Client: The target is a DUF2190 domain-containing protein: MFTIASRAIGAVEPFCYLPGGEGLVPGAAAALTGGKLTAATATTRPTHILIGPARPDGLYPAMPVLPTTVFETKANATVADTLVGSAVTLNEAGDGVTATTASGVFRILATDGQDGGGTVRGCFI
The starting antibody Fv, with heavy (HC) and light (LC) chains each numbered sequentially, is: VH: EVQLVESGGGLVQPGGSLRLSCAASGFTFSDYYMHWVRQAPGKGLEWVAYILPFVGDTSYADSVKGRFTISADTSKNTAYLQMNSLRAEDTAVYYCARSPLKTQGTADYWGQGTLVTVSS VL: DIQMTQSPSSLSASVGDRVTITCRASQSIYKKLAWYQQKPGKAPKLLIYSASKLQSGVPSRFSGSRSGTDFTLTISSLQPEDFATYYCQQNKFNTFTFGQGTKVEIK

This is the structural model for those sequences.
Amino acid sequence: MFTIASRAIGAVEPFCYLPGGEGLVPGAAAALTGGKLTAATATTRPTHILIGPARPDGLYPAMPVLPTTVFETKANATVADTLVGSAVTLNEAGDGVTATTASGVFRILATDGQDGGGTVRGCFI
Amino acid sequence: EVQLVESGGGLVQPGGSLRLSCAASGFTFSDYYMHWVRQAPGKGLEWVAYILPFVGDTSYADSVKGRFTISADTSKNTAYLQMNSLRAEDTAVYYCARSPLKTQGTADYWGQGTLVTVSS
Amino acid sequence: DIQMTQSPSSLSASVGDRVTITCRASQSIYKKLAWYQQKPGKAPKLLIYSASKLQSGVPSRFSGSRSGTDFTLTISSLQPEDFATYYCQQNKFNTFTFGQGTKVEIK
């Protein structure tokens, strides 16, 4: 699950309600394509993060991804110190990250140092 | 050569304000966390704040939240500490330090410090 | 917040002595711990990062170790230039917390 760790001083967090396809879960990354949110794949540069479930009218609360927003999420593998500064891919569900750097979309800025998949902080590129 | 040069220290009354500067050179400023760490006379080190200038990520020690603001100007490679509502316990040498992204929070270079004295 | 408890607060030693300084973290910080040396009137100098990794240019008589939340700085044979104050520092997610410091003095 992607949650906000920090953001630019003085900014109000913008979000809006958008129509979405199948497979959208709270805290997961999504791309706005053709006016509709779709789940991000491992290498998709997301446009939004889902911040809650769909309303009864089918619209999802979604926060735009800004390059200056620092997110916190879980990794599914050890993110070695040597990967800090590099971009990694999203996990299969789009609600966390891998330690894979080929076609990475999430730049690692900090780790908690846990082996086997800990908490990381970063920003989308 | 890496350099960090603090300036802006001085004598100030309780309740006053002061702005510290940390001019950085010899490295890619956006690749580093910038920290302020202070040391009261005869006391230990106390972390004050950090900024990652690239994204504007900031954090503060509880003792200074709401009174101090860290900022950076990437065009000048300079970090700042705006200190408001100063108290006698803020009297210290204020060090600027950098921390590489890859080593995360290890301050590998420190400036020489600037003295702030808060006294009636 | 993470608290760092450093001990002893001071010690006296002779040149050639083996010196051990300890820090305990109030919660798990994994390997996110650094050790610094500070001489009077000077800025701190990084000795050890990631609990046990020696910073470039630091003599090999300095070493760091970790057992759970307990961390140790060891100076295997104290030299005259090693009389200083030493600080541990946790750096999980770049929010620093320092130990209280250990002053190493000439016996």

Consultant: All structures and outcomes here are computed predictions, not measurements.

Client: Summarise the binding consequence of HC p.Val55Ile + LC p.Phe93Leu.

Consultant: Enhanced predicted binding, making this the baseline. In CDR-H2, Val55 only grazes the target, whereas the longer Ile packs against target Cys123. In CDR-L3, Leu93 keeps most of Phe's contacts, adds target Val120 and forms backbone hydrogen bonds with Thr111 and Arg121. Either edit could be responsible.

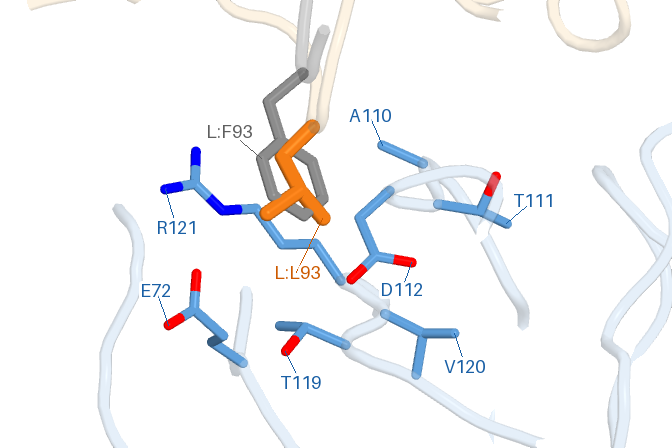
LC p.Phe93Leu near target Thr111, Val120 and Arg121, with the old side chain gray, the new orange and the target blue. Here and below, any dashes link polar atoms that lie close in one sampled model; the text follows the consensus of the predictions, so the two can differ.

Client: How does binding shift, if at all, with HC p.Asp57Pro + p.Gln104Met?

Consultant: The prediction shifts sharply downward, with no reliable pose. HC Asp57 hydrogen-bonds to target Ser6, and CDR-H3 Gln104 to target Asp81 and the Thr111 backbone. Neither replacement side chain can plausibly keep those bonds.

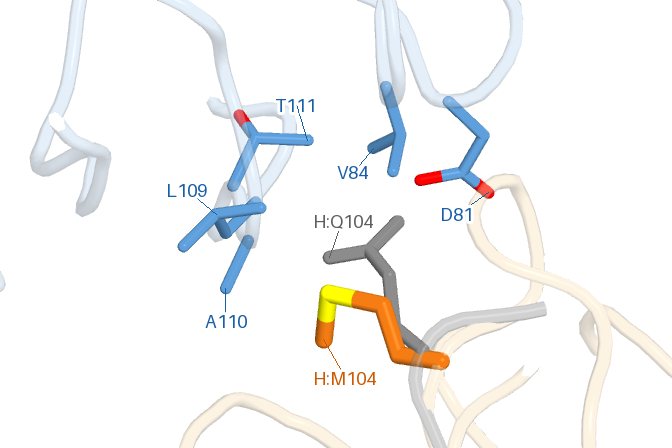
HC p.Gln104Met near target Asp81, Val84 and Thr111.

Client: Is HC p.Tyr33Val + p.Asp57Thr + p.Thr58Ile + p.Lys102Gln a worse binder than the baseline?

Consultant: No, it is predicted to bind better, and all four edits carry forward. HC Thr57 gives up Asp's bond to target Ser6 but packs against Thr68, Val70 and Leu109. HC Ile58 now bonds to Ser6 through its backbone and rests on target Ala8. Where HC Lys102 skimmed the surface, Gln bonds to the target's Thr82 backbone and packs on Val84. HC position 33 loses only a marginal contact. The credit cannot be divided.

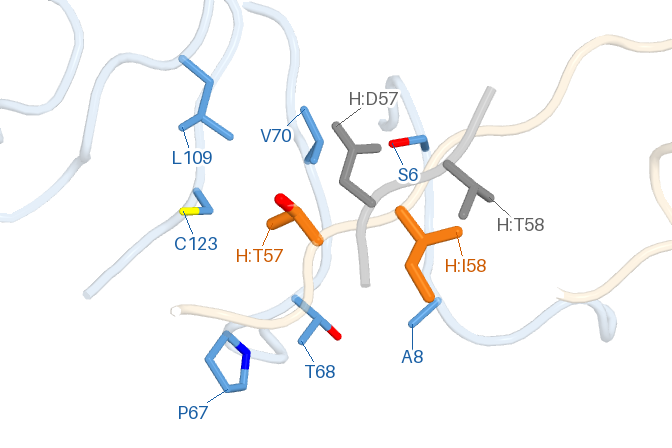
HC p.Asp57Thr + p.Thr58Ile near target Ser6, Ala8, Thr68 and Val70.

Client: What is the consequence of LC p.Ile29Met?

Consultant: Reduced predicted binding. Ile29 in CDR-L1 brushes target Asp112, and Met makes no lasting contact. Despite small gains elsewhere, HC Thr57 loses target Thr68 and Val70, and HC Ile58 its Ser6 bond, suggesting an indirect effect on the pose.

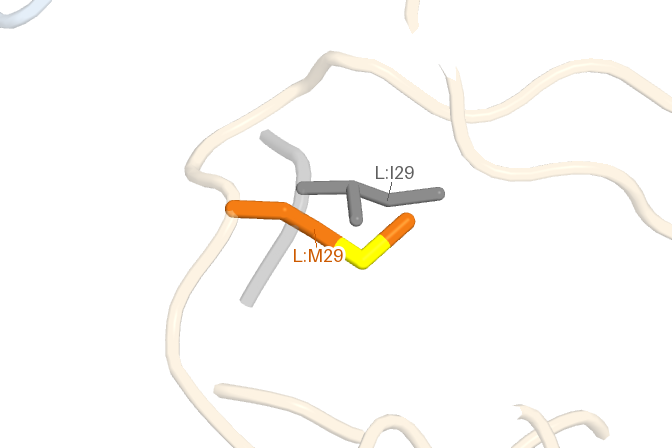
LC p.Ile29Met, with no target residue close enough to draw.

Client: Could you tell me how binding shifts with HC p.Ile58Thr + LC p.Leu93Phe?

Consultant: It shifts far downward in the model. HC Thr58 loses target Ser6 and Ala8. LC Phe93 still packs broadly but lacks Leu's backbone pairing with target Thr111. Both reversions remove a backbone bond, which may explain the drop.

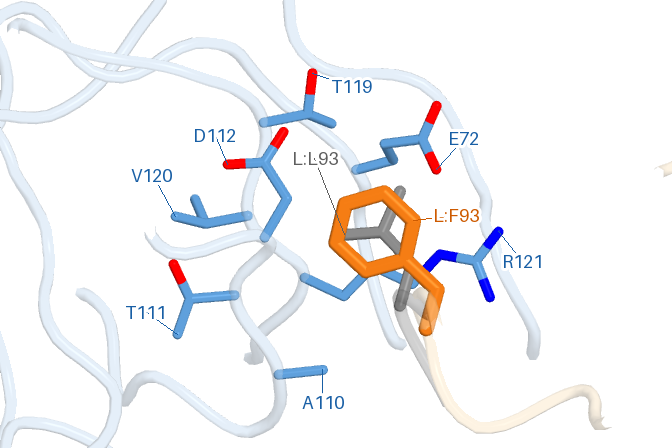
LC p.Leu93Phe near target Ala110, Thr111 and Arg121.

Client: Does HC p.Tyr50Phe + p.Phe54Trp + p.Ser59Thr + LC p.Leu93Lys bind worse than the baseline?

Consultant: Yes, far worse by prediction, and no dependable pose emerges. The original HC residues have little or no target contact. LC Lys93 would put a positive charge into a packed site beside target Arg121, making it a suspect, though it is not tested alone.

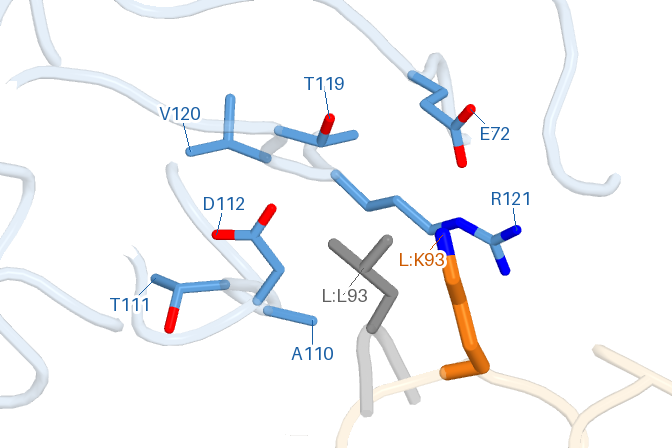
LC p.Leu93Lys, overlaid on the earlier pose, near target Glu72 and Arg121.

Client: Summarise the effect of LC p.Leu93Glu.

Consultant: Greatly reduced predicted binding, again without a trustworthy pose. Glu might seem a partner for target Arg121, but it replaces Leu's packing from Thr111 to Val120 with a charge, near target Glu72 and Asp112. This site appears to prefer a nonpolar side chain.

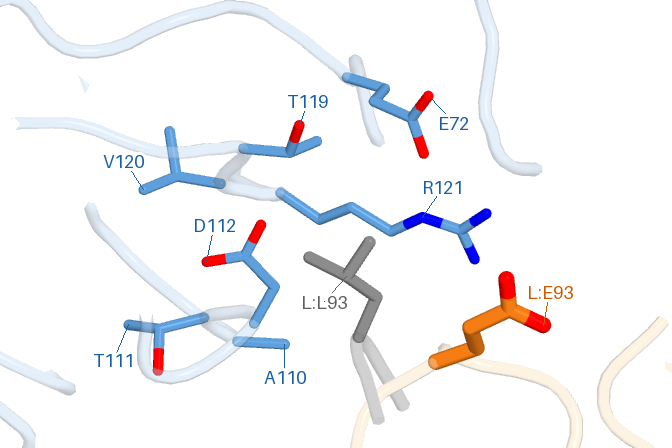
LC p.Leu93Glu, overlaid on the earlier pose, near target Glu72, Asp112 and Arg121.

Client: Which way, if any, does HC p.Thr57Arg + LC p.Asn94Ser move binding?

Consultant: Steeply downward, as modelled. HC Arg57 bonds to target Ser6 and keeps Val70, but drops Thr68 and Leu109, while HC Ile58 loses both its partners. The shorter LC Ser94 lacks Asn's bond to the target's Leu109 backbone, and HC Gln104 loses target Asp81. One new Ser6 bond seems poor compensation.

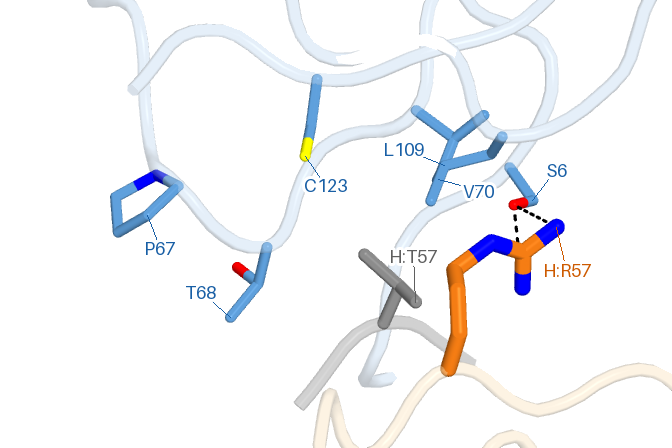
HC p.Thr57Arg near target Ser6, Thr68 and Val70.

Client: Is HC p.Ile55Leu + LC p.Tyr30His worse than the baseline?

Consultant: No, predicted binding is about the same, so the baseline stays. HC Leu55 only brushes target Cys123. LC His30 loses Tyr's hydrogen bond to target Gln114, yet its ring still lies along Asp112, Gly113 and Gln114, which may be enough.

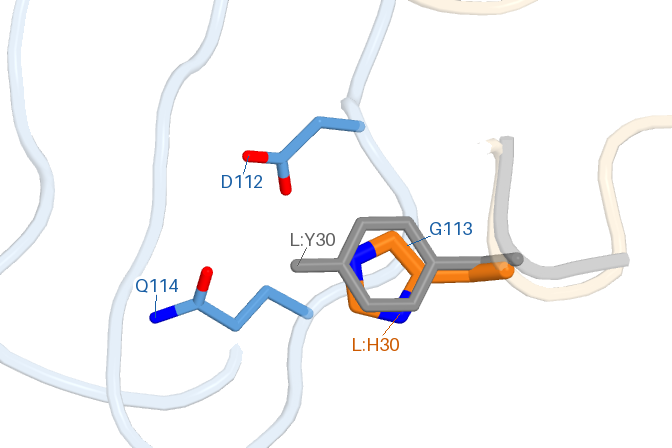
LC p.Tyr30His near target Asp112, Gly113 and Gln114.

Client: What does HC p.Pro100Glu do to binding?

Consultant: It enhances predicted binding and becomes the baseline. Neither residue at this CDR-H3 position holds a steady target contact. LC Lys32 gains a bond to the target's Thr111 backbone, while LC Lys92 leaves Asp112. Removing proline may let the loop settle differently, but the contacts offer no clear explanation.

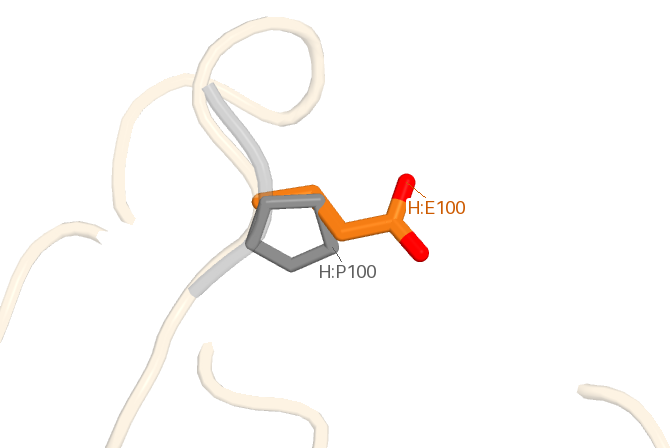
HC p.Pro100Glu, with no target residue within drawing range.

Client: How does binding shift with HC p.Phe54Ser + p.Ile55Val + p.Thr57Asp + p.Ile58Thr?

Consultant: The prediction shifts downward. HC position 54 has no stable contact either way. Val55 loosens from target Cys123, Asp57 trades target Thr68 for a Ser6 bond, and Thr58 loses its own Ser6 bond and the Ala8 packing. Together, this suggests CDR-H2 benefits from nonpolar contact.

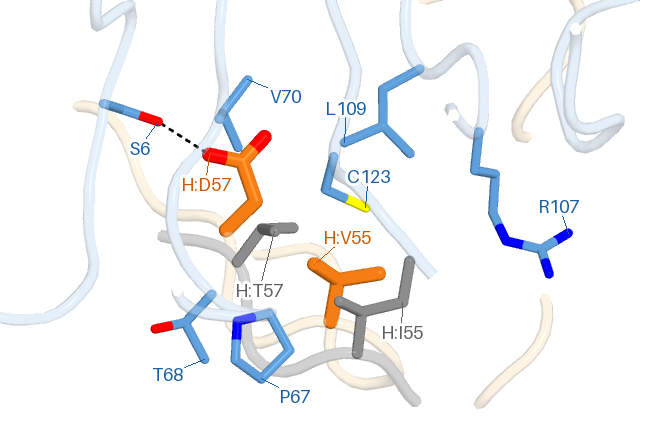
HC p.Ile55Val + p.Thr57Asp near target Ser6, Thr68, Val70 and Cys123.

Client: Is the binder worse after HC p.Gln102Ser + p.Gln104Arg?

Consultant: Yes, it is predicted to be far worse, with no convincing pose. Both glutamines pack against target Val84 while hydrogen-bonding nearby. Ser may be too short to reach target Thr82, and Arg too bulky despite the neighbouring Asp81.

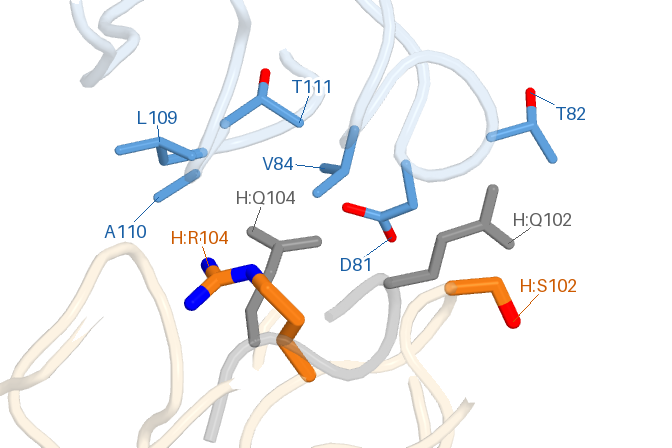
HC p.Gln102Ser + p.Gln104Arg near target Asp81, Thr82 and Val84.

Client: Sum up the effect of LC p.Lys32Asn + p.Leu93Val.

Consultant: Much weaker predicted binding, and the pose is uncertain. Neutral Asn cannot keep LC Lys32's salt bridge with target Asp81, and the shorter Val may underfill LC Leu93's site. Their shares cannot be separated.

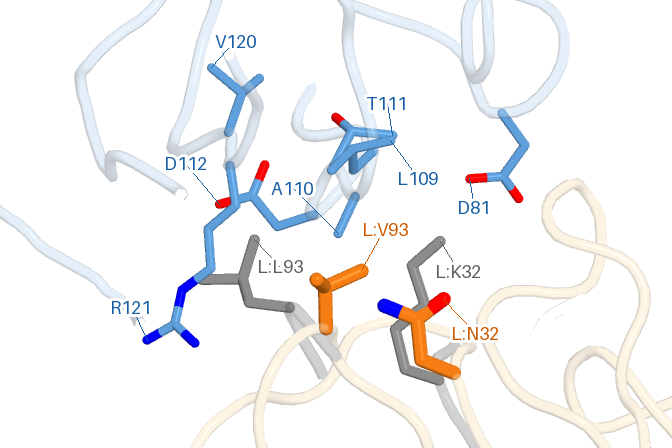
LC p.Lys32Asn + p.Leu93Val, overlaid on the earlier pose, near target Asp81, Thr111 and Arg121.

Client: Does binding shift with HC p.Ile58Lys?

Consultant: Not appreciably in the prediction, so Ile stays. Lys keeps the backbone bond to target Ser6 and the packing on Ala8, presumably through its hydrocarbon stem.

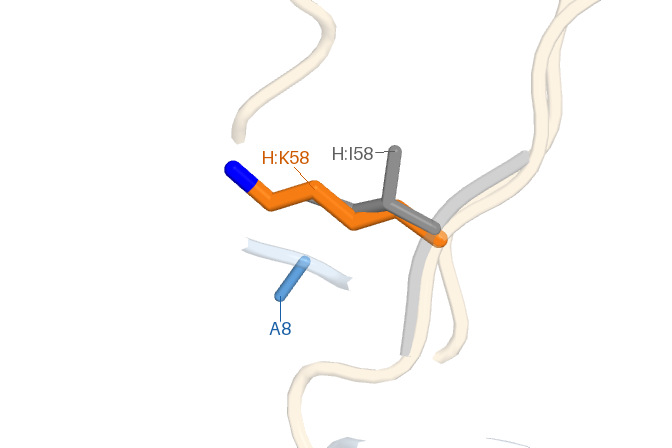
HC p.Ile58Lys beside target Ala8.

Client: Which design is best overall?

Consultant: The baseline carrying HC p.Tyr33Val + p.Val55Ile + p.Asp57Thr + p.Thr58Ile + p.Pro100Glu + p.Lys102Gln + LC p.Phe93Leu. It has a confidently modelled interface and is predicted to bind far better than the start.
Its sequence is: VH: EVQLVESGGGLVQPGGSLRLSCAASGFTFSDYVMHWVRQAPGKGLEWVAYILPFIGTISYADSVKGRFTISADTSKNTAYLQMNSLRAEDTAVYYCARSELQTQGTADYWGQGTLVTVSS VL: DIQMTQSPSSLSASVGDRVTITCRASQSIYKKLAWYQQKPGKAPKLLIYSASKLQSGVPSRFSGSRSGTDFTLTISSLQPEDFATYYCQQNKLNTFTFGQGTKVEIK

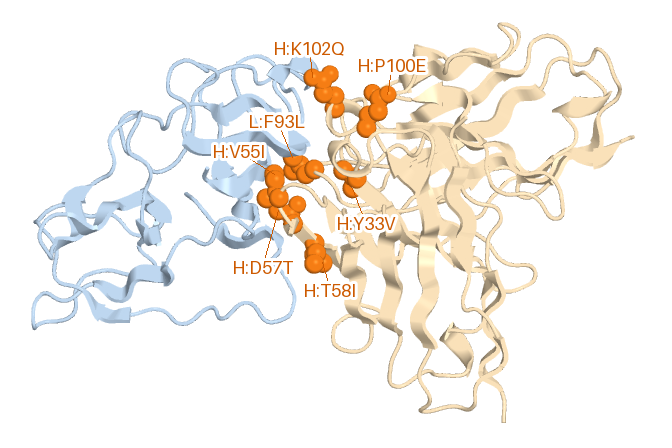
The final complex, with the target pale blue, the binder pale orange and changed side chains as orange spheres.

Client: What does this target want from a binder?

Consultant: The predictions favor nonpolar packing framed by hydrogen bonds, many to the target's backbone. On LC, that means Leu93 against target Thr111, Val120 and Arg121, positive Lys32 at Asp81, Asn94 reaching Leu109, and a ring at position 30 beside Gln114.

On HC, they favor neutral amides at 102 and 104 around target Val84, compact Thr57 on Thr68 and Val70, Ile or Leu at 55 near Cys123, and Ile or Lys at 58 on Ala8. Away from direct contact, they prefer HC Glu100 to Pro and LC Ile29 to Met.

They argue against charge at LC 93 and, less firmly because those edits come in groups, against charge at HC 57, Thr at HC 58, or replacing HC Gln104 or LC Lys32.